The binder covers a surface of PTS sugar transporter subunit IIA from Treponema sp. where helices, loops and a strand bring together leucine, isoleucine and methionine side chains, along with histidines and charged residues.

Target sequence: MMLEELLRPETININLESEDKDEVFEEMTELFVASCPGLDRSEVLDSLFEREKKMSTGIIQGIAIPHAITAKIKKPICAVGISKEGIDYEALDGKPVHIIFMFLFPADDAALHLNILKRLALMFDVPDFYKSLMDKNSCAQVVQAIVQAEQSL

Starting minibinder, 93 residues: SGLSPGEQGKLEKRRRDVRAALQDIVDRLQRTLAKVSKTDDRDDVAKYARQRQALRLYYLIILDDFGDDEALNPSFEKAKRALDELKAALARK

Computed backbone of the complex, before any changes:
Amino acid sequence: MMLEELLRPETININLESEDKDEVFEEMTELFVASCPGLDRSEVLDSLFEREKKMSTGIIQGIAIPHAITAKIKKPICAVGISKEGIDYEALDGKPVHIIFMFLFPADDAALHLNILKRLALMFDVPDFYKSLMDKNSCAQVVQAIVQAEQSL
Amino acid sequence: SGLSPGEQGKLEKRRRDVRAALQDIVDRLQRTLAKVSKTDDRDDVAKYARQRQALRLYYLIILDDFGDDEALNPSFEKAKRALDELKAALARK
Repeated sequence: MMLEELLRPETININLESEDKDEVFEEMTELFVASCPGLDRSEVLDSLFEREKKMSTGIIQGIAIPHAITAKIKKPICAVGISKEGIDYEALDGKPVHIIFMFLFPADDAALHLNILKRLALMFDVPDFYKSLMDKNSCAQVVQAIVQAEQSL
Repeated sequence: SGLSPGEQGKLEKRRRDVRAALQDIVDRLQRTLAKVSKTDDRDDVAKYARQRQALRLYYLIILDDFGDDEALNPSFEKAKRALDELKAALARK
């Protein structure tokens, strides 16, 4: 499954206002609730925070990949958030996070989960990908930049 | 036992899938390592260093999600060694 299949302009926020991890989990979960009416906000947030307690998903320079597994969905869902000013995410390298890829994965399919995260990780080897996301002025342009980077793998 | 046969089957499938992902990381690192041994071109070396960083990111994500399962420790250790071997080879360039 390609990231292209998961992305819509409606699940992208290029102007995150959040200043810390708790705020950005709340701000980005609204994208999920708006696009997937059957999801319970509190349940999603609890799942994301429970996963995040184990280890910070801010593990690469300027990027965080918060994610959770839930039995309430059959297909993965993805939201992308960009903060020009940076978010105090408590990342492992101690630096601000500027780009967030948030996922919900269905239960009992680790191969799907791993394949999506593998492609995302490899995309950050694509030259200028990070900068290209930071420079976009619309959600549709962000979708296009991600699709182009994934196609170049 | 604490797991039903169905739950044990799901756990074993998950472990198989994670081991396969870690082996894929090892295989990719080994292919990159072979290429590093054949070049002194600084642009190539920089490209291979970026490839290692991407695979290290993927390794860290898997470790973050599945590192509590001690049955996977040998697979994590194998991938860690492959990451370290490539780092050392790049440092010699």

All structures and effects here are computed, not measured, and come from comparing predicted interfaces. Each design is judged against its parent, the best design so far.

## Design 1: p.Asp17Asn

Problem: What happens when Asp17, in the binder's first helix, becomes asparagine?

Solution: The substitution is predicted to weaken binding greatly. Either residue rests against target Ala111, but the binder shifts. Its Lys10 loses a salt bridge to target Asp108, while its Val18, Asp24 and Arg28 settle against target Leu114, Lys118 and Leu122, respectively. The aspartate's charge may help position the helix. The parent is kept.

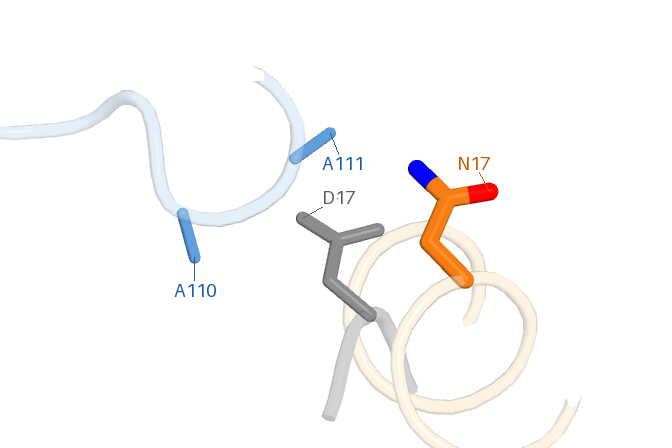
The p.Asp17Asn site, with the old side chain in gray, the new one in orange, and target Ala110 and Ala111 in blue. Only one of the repeated predictions is pictured each time, with dashes for its possible hydrogen bonds; the description keeps to bonds found in a majority of the models.

## Design 2: p.Leu57Ala

Problem: How does trimming Leu57 to alanine in the binder's second helix affect the design?

Solution: The calculation favors it. Alanine still touches target Ile59 and Ile60 but no longer reaches Ala121. Binder Tyr58 gains a hydrogen bond to the backbone of target Leu114, and binder Asp64 engages target Lys54, although binder Ile61 leaves target Leu117. A smaller side chain may let the helix seat more comfortably. This design becomes the parent.

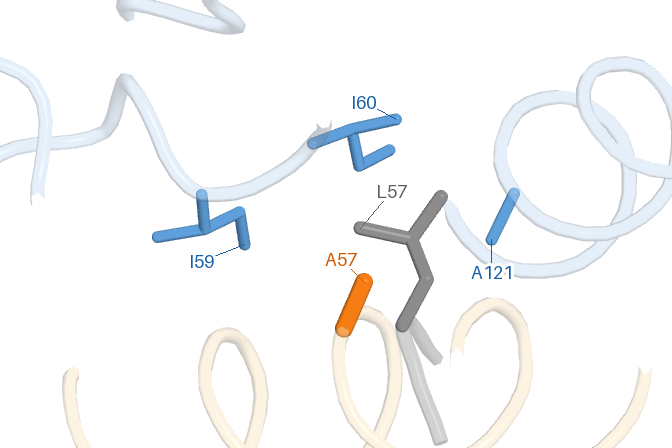
The p.Leu57Ala site with target Ile59, Ile60 and Ala121.

## Design 3: p.Arg14Thr

Problem: What follows from replacing Arg14 with threonine in the binder's first helix?

Solution: Predicted binding is about the same. Threonine lies against target Ala110 as arginine does. Binder Tyr58 loses its hydrogen bond to target Leu114, and binder Asp64 its packing against target Lys54, suggesting that neither is essential. The parent stays.

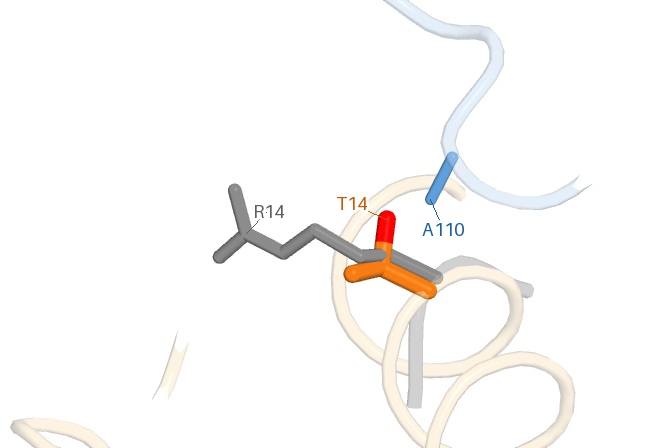
The p.Arg14Thr site beside target Ala110.

## Design 4: p.Ile61Val

Problem: How does valine compare with Ile61 in the binder's second helix?

Solution: The calculation has no clear preference. Valine, one carbon smaller, keeps the contact with target Ile65 and trades target Ile59 for Leu117. The hydrophobic gain and loss may cancel, and the parent is retained.

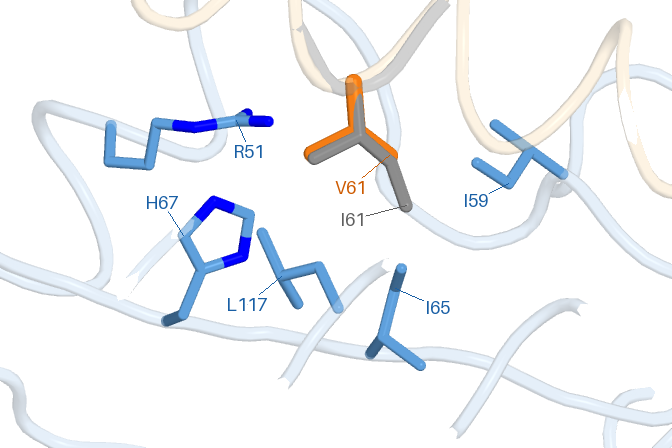
The p.Ile61Val site among target Arg51, Ile59, Ile65, His67 and Leu117.

## Design 5: p.Ile61Leu

Problem: What if the same binder position takes leucine?

Solution: Leucine is predicted to strengthen binding. It holds target Ile59 and Ile65 and adds Leu117, though binder Asp64 stops packing against target Lys54. Leucine matches isoleucine in size but branches farther from the backbone, which may let it span this hydrophobic patch. The substitution is carried forward.

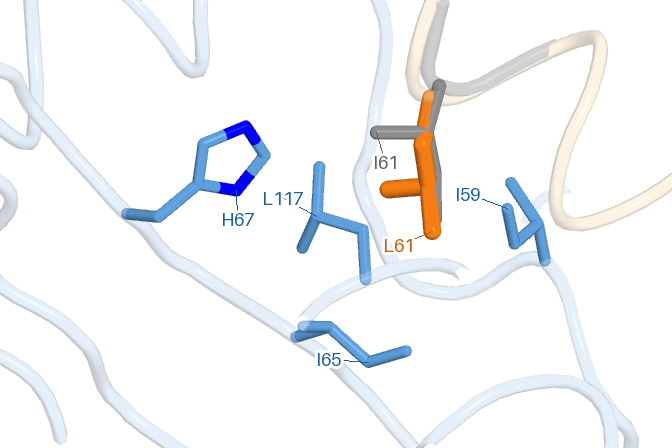
The p.Ile61Leu site with target Ile59, Ile65, His67 and Leu117.

## Design 6: p.Leu60Ile

Problem: What does the reverse exchange, leucine to isoleucine, do at neighboring binder position 60?

Solution: It leaves predicted binding essentially unchanged. Leucine touches target Met55 and Ile59, whereas isoleucine keeps only Ile59. The methionine contact appears dispensable at this position. The parent stands.

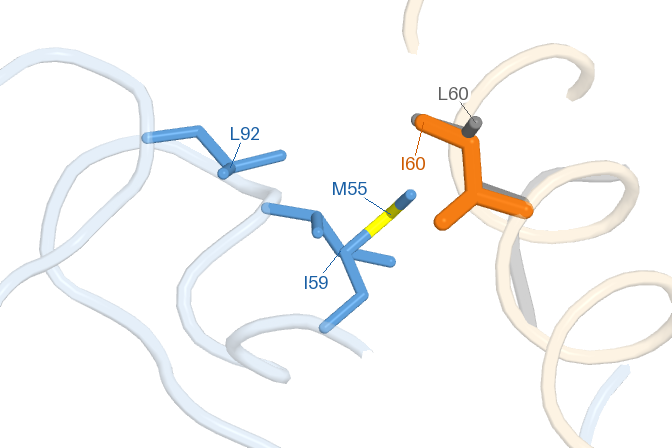
The p.Leu60Ile site near target Met55, Ile59 and Leu92.

## Design 7: p.Asp65Trp

Problem: How does the binder fare with tryptophan in place of Asp65 in its second helix?

Solution: This design is disfavored by the calculation. Aspartate forms a salt bridge with target Arg51 and hydrogen bonds with target His67 and His113. Tryptophan packs against those residues and reaches target Ile69, Phe105 and Leu117, but gives up the polar bonds, and contacts elsewhere rearrange. The extra packing apparently cannot replace a well-matched carboxylate, and the substitution is dropped.

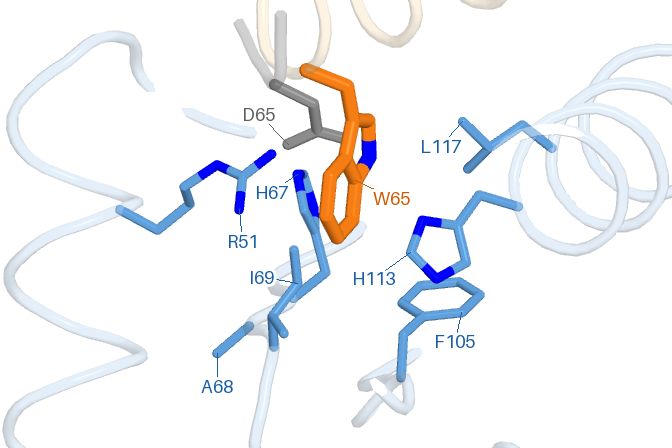
The p.Asp65Trp site among target Arg51, His67, Ile69, Phe105, His113 and Leu117.

## Design 8: p.Asp64Gly

Problem: What results when Asp64, in the binder's second helix, becomes glycine?

Solution: Binding is predicted to strengthen. Aspartate presses against target Arg51 and Met55, which glycine only grazes. Binder Leu61 gains a backbone hydrogen bond to target Arg51, binder Asp65 packs against that arginine, and binder Leu63 meets target Met55. Binder Ala57 and Phe66 lose touch with target Ile59 and Ala110, respectively. Glycine usually costs helix stability, but here it may make room for its neighbors. This is the new parent.

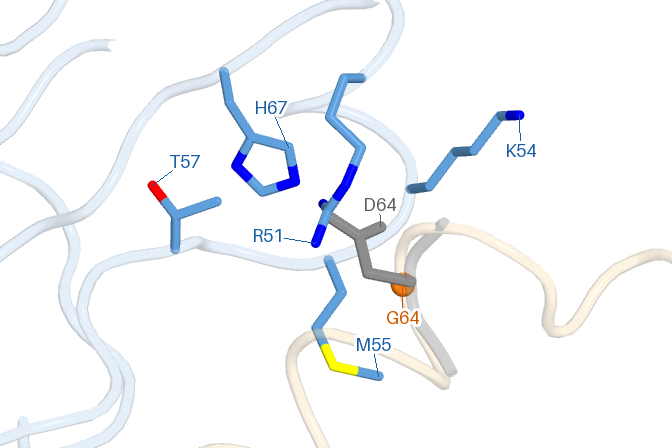
The p.Asp64Gly site with target Arg51, Lys54, Met55, Thr57 and His67.

## Design 9: p.Lys10Asn

Problem: What is the effect of exchanging Lys10 for asparagine in the binder's first helix?

Solution: Little changes in the calculation. Lysine forms a salt bridge with target Asp108, which the shorter, neutral asparagine hardly reaches. Water may compete for these charges and make their pairing worth little. The parent is unchanged.

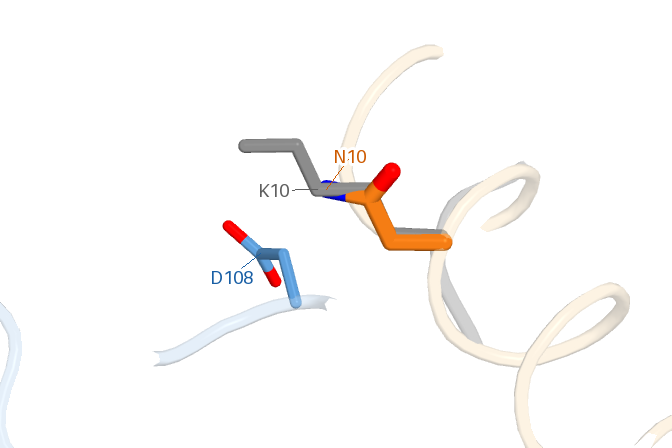
The p.Lys10Asn site beside target Asp108.

## Design 10: p.Tyr58Phe

Problem: How does the design respond when Tyr58, in the binder's second helix, becomes phenylalanine?

Solution: Predicted binding holds steady. Both rings lie against target Leu117 and Lys118, and phenylalanine also meets target Leu114. The hydroxyl group seems unnecessary in this parent, which keeps its tyrosine.

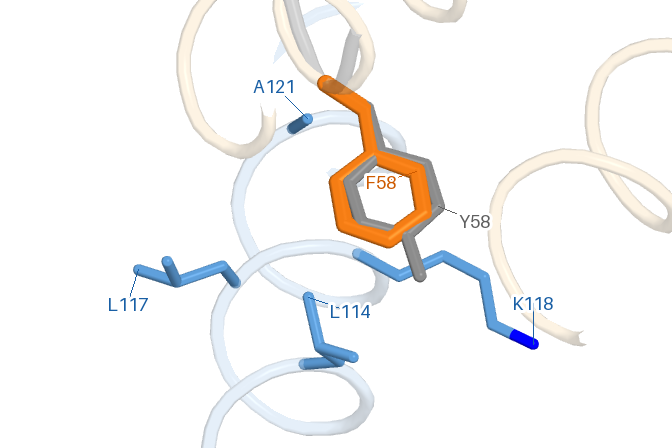
The p.Tyr58Phe site with target Leu114, Leu117, Lys118 and Ala121.

## Design 11: p.Arg50Asn

Problem: What happens if asparagine replaces Arg50 in the binder's second helix?

Solution: The calculation neither favors nor disfavors it. Arginine's salt bridge with target Asp125 gives way to a glancing contact, so this charge pair probably contributes little. The substitution is not adopted.

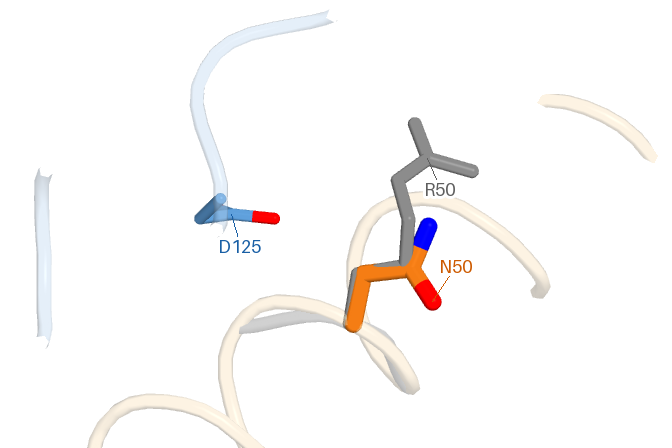
The p.Arg50Asn site beside target Asp125.

## Design 12: p.Ala54Ser

Problem: How does serine compare with Ala54 in the binder's second helix?

Solution: The two designs are predicted to bind about equally well. Either small side chain sits against target Leu122, and the added hydroxyl appears to be accommodated without benefit. Alanine stays.

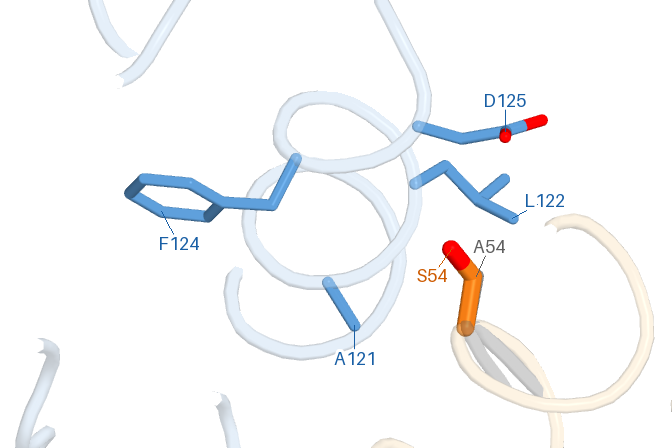
The p.Ala54Ser site near target Ala121, Leu122, Phe124 and Asp125.

## Design 13: p.Arg14Met

Problem: What does methionine do in place of Arg14 in the binder's first helix?

Solution: It makes no appreciable difference to predicted binding. In this parent arginine only brushes target Ala110, while methionine packs against it. Together with the threonine result, this suggests a position tolerant of changes in length and charge. The parent is kept.

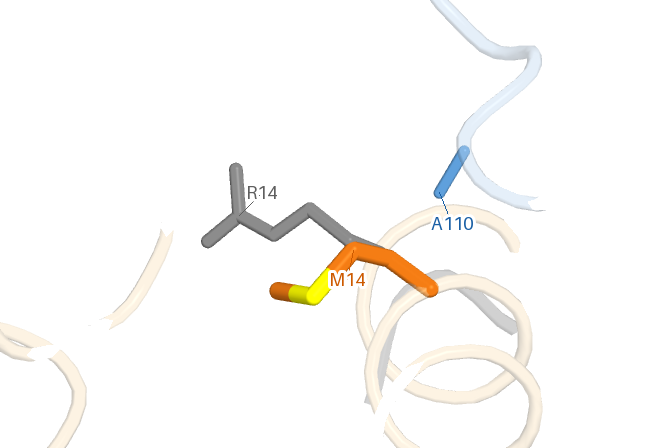
The p.Arg14Met site beside target Ala110.

## Design 14: p.Ile62Phe

Problem: What follows when Ile62, in the binder's second helix, becomes phenylalanine?

Solution: The calculation strongly disfavors it. Both residues contact target Leu114, and binder Val18 now touches that leucine too. The contacts do not explain so large an effect, though the rigid ring may be too bulky for the space. Isoleucine is retained.

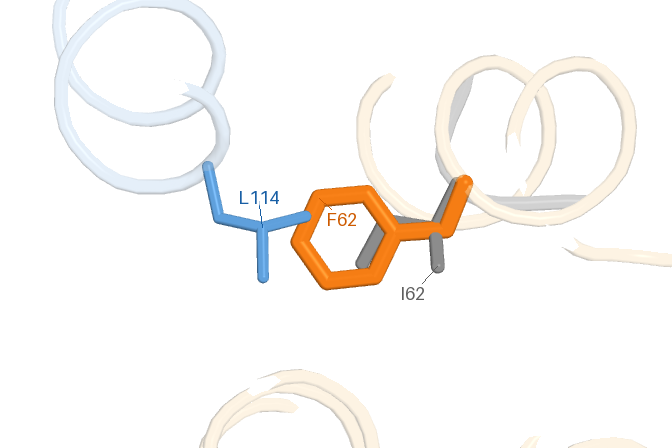
The p.Ile62Phe site beside target Leu114.

## Design 15: p.Asp24Trp

Problem: How does the binder fare with tryptophan instead of Asp24 in its first helix?

Solution: Predicted binding stays about level. Aspartate's salt bridge with target Lys118 is replaced by packing against Lys118 and Leu122. Binder Arg28 is no longer near the like charge of target Lys118, but binder Leu61 loses its backbone hydrogen bond to target Arg51. These changes may offset one another, and the parent stands.

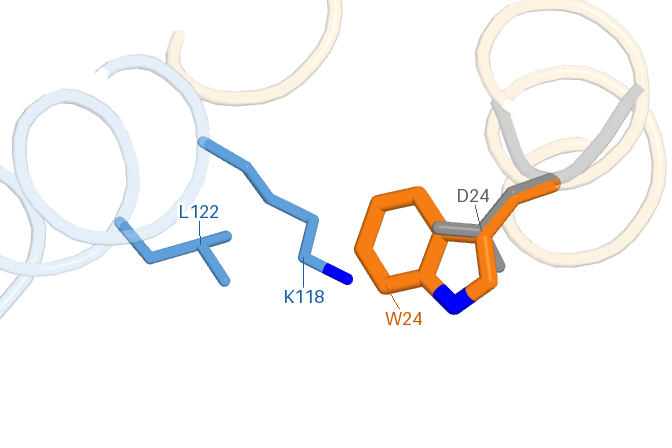
The p.Asp24Trp site with target Lys118 and Leu122.

## What this target wants from a binder

The best design overall is Design 8, carrying p.Leu57Ala/p.Ile61Leu/p.Asp64Gly, and it is predicted to bind far more strongly than the starting design.

Final sequence: SGLSPGEQGKLEKRRRDVRAALQDIVDRLQRTLAKVSKTDDRDDVAKYARQRQALRAYYLLILGDFGDDEALNPSFEKAKRALDELKAALARK

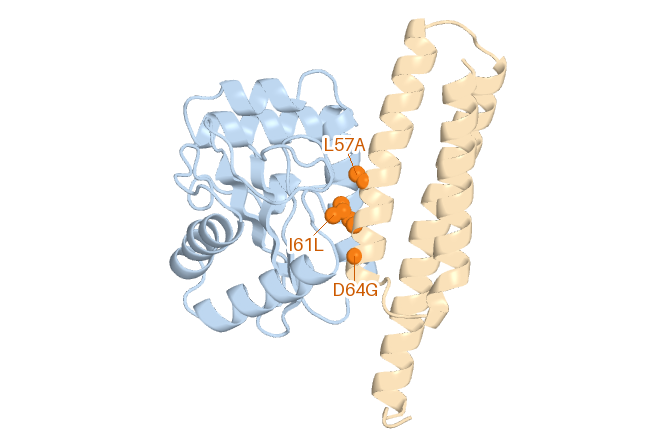
The whole final complex, with the target in pale blue, the binder in pale orange, and side chains that differ from the start as orange spheres.

The binder's second helix carries most of the modelled interface. The predictions favor leucine at binder position 61, spanning target Ile59, Ile65 and Leu117, and isoleucine at 62, against target Leu114. They also favor aspartate at 65, facing target Arg51, His67 and His113. Small residues suit the positions nearby, with alanine at 57 beside target Ile60 and glycine at 64 beside target Arg51 and Met55. In the first helix, aspartate is preferred at 17, next to target Ala111.

Binder positions 10, 14, 24, 50, 54, 58 and 60 each tolerate the substitutions tried, even those that remove a salt bridge. The predictions argue against asparagine at 17, phenylalanine at 62, and trading the polar bonds of Asp65 for the bulk of tryptophan.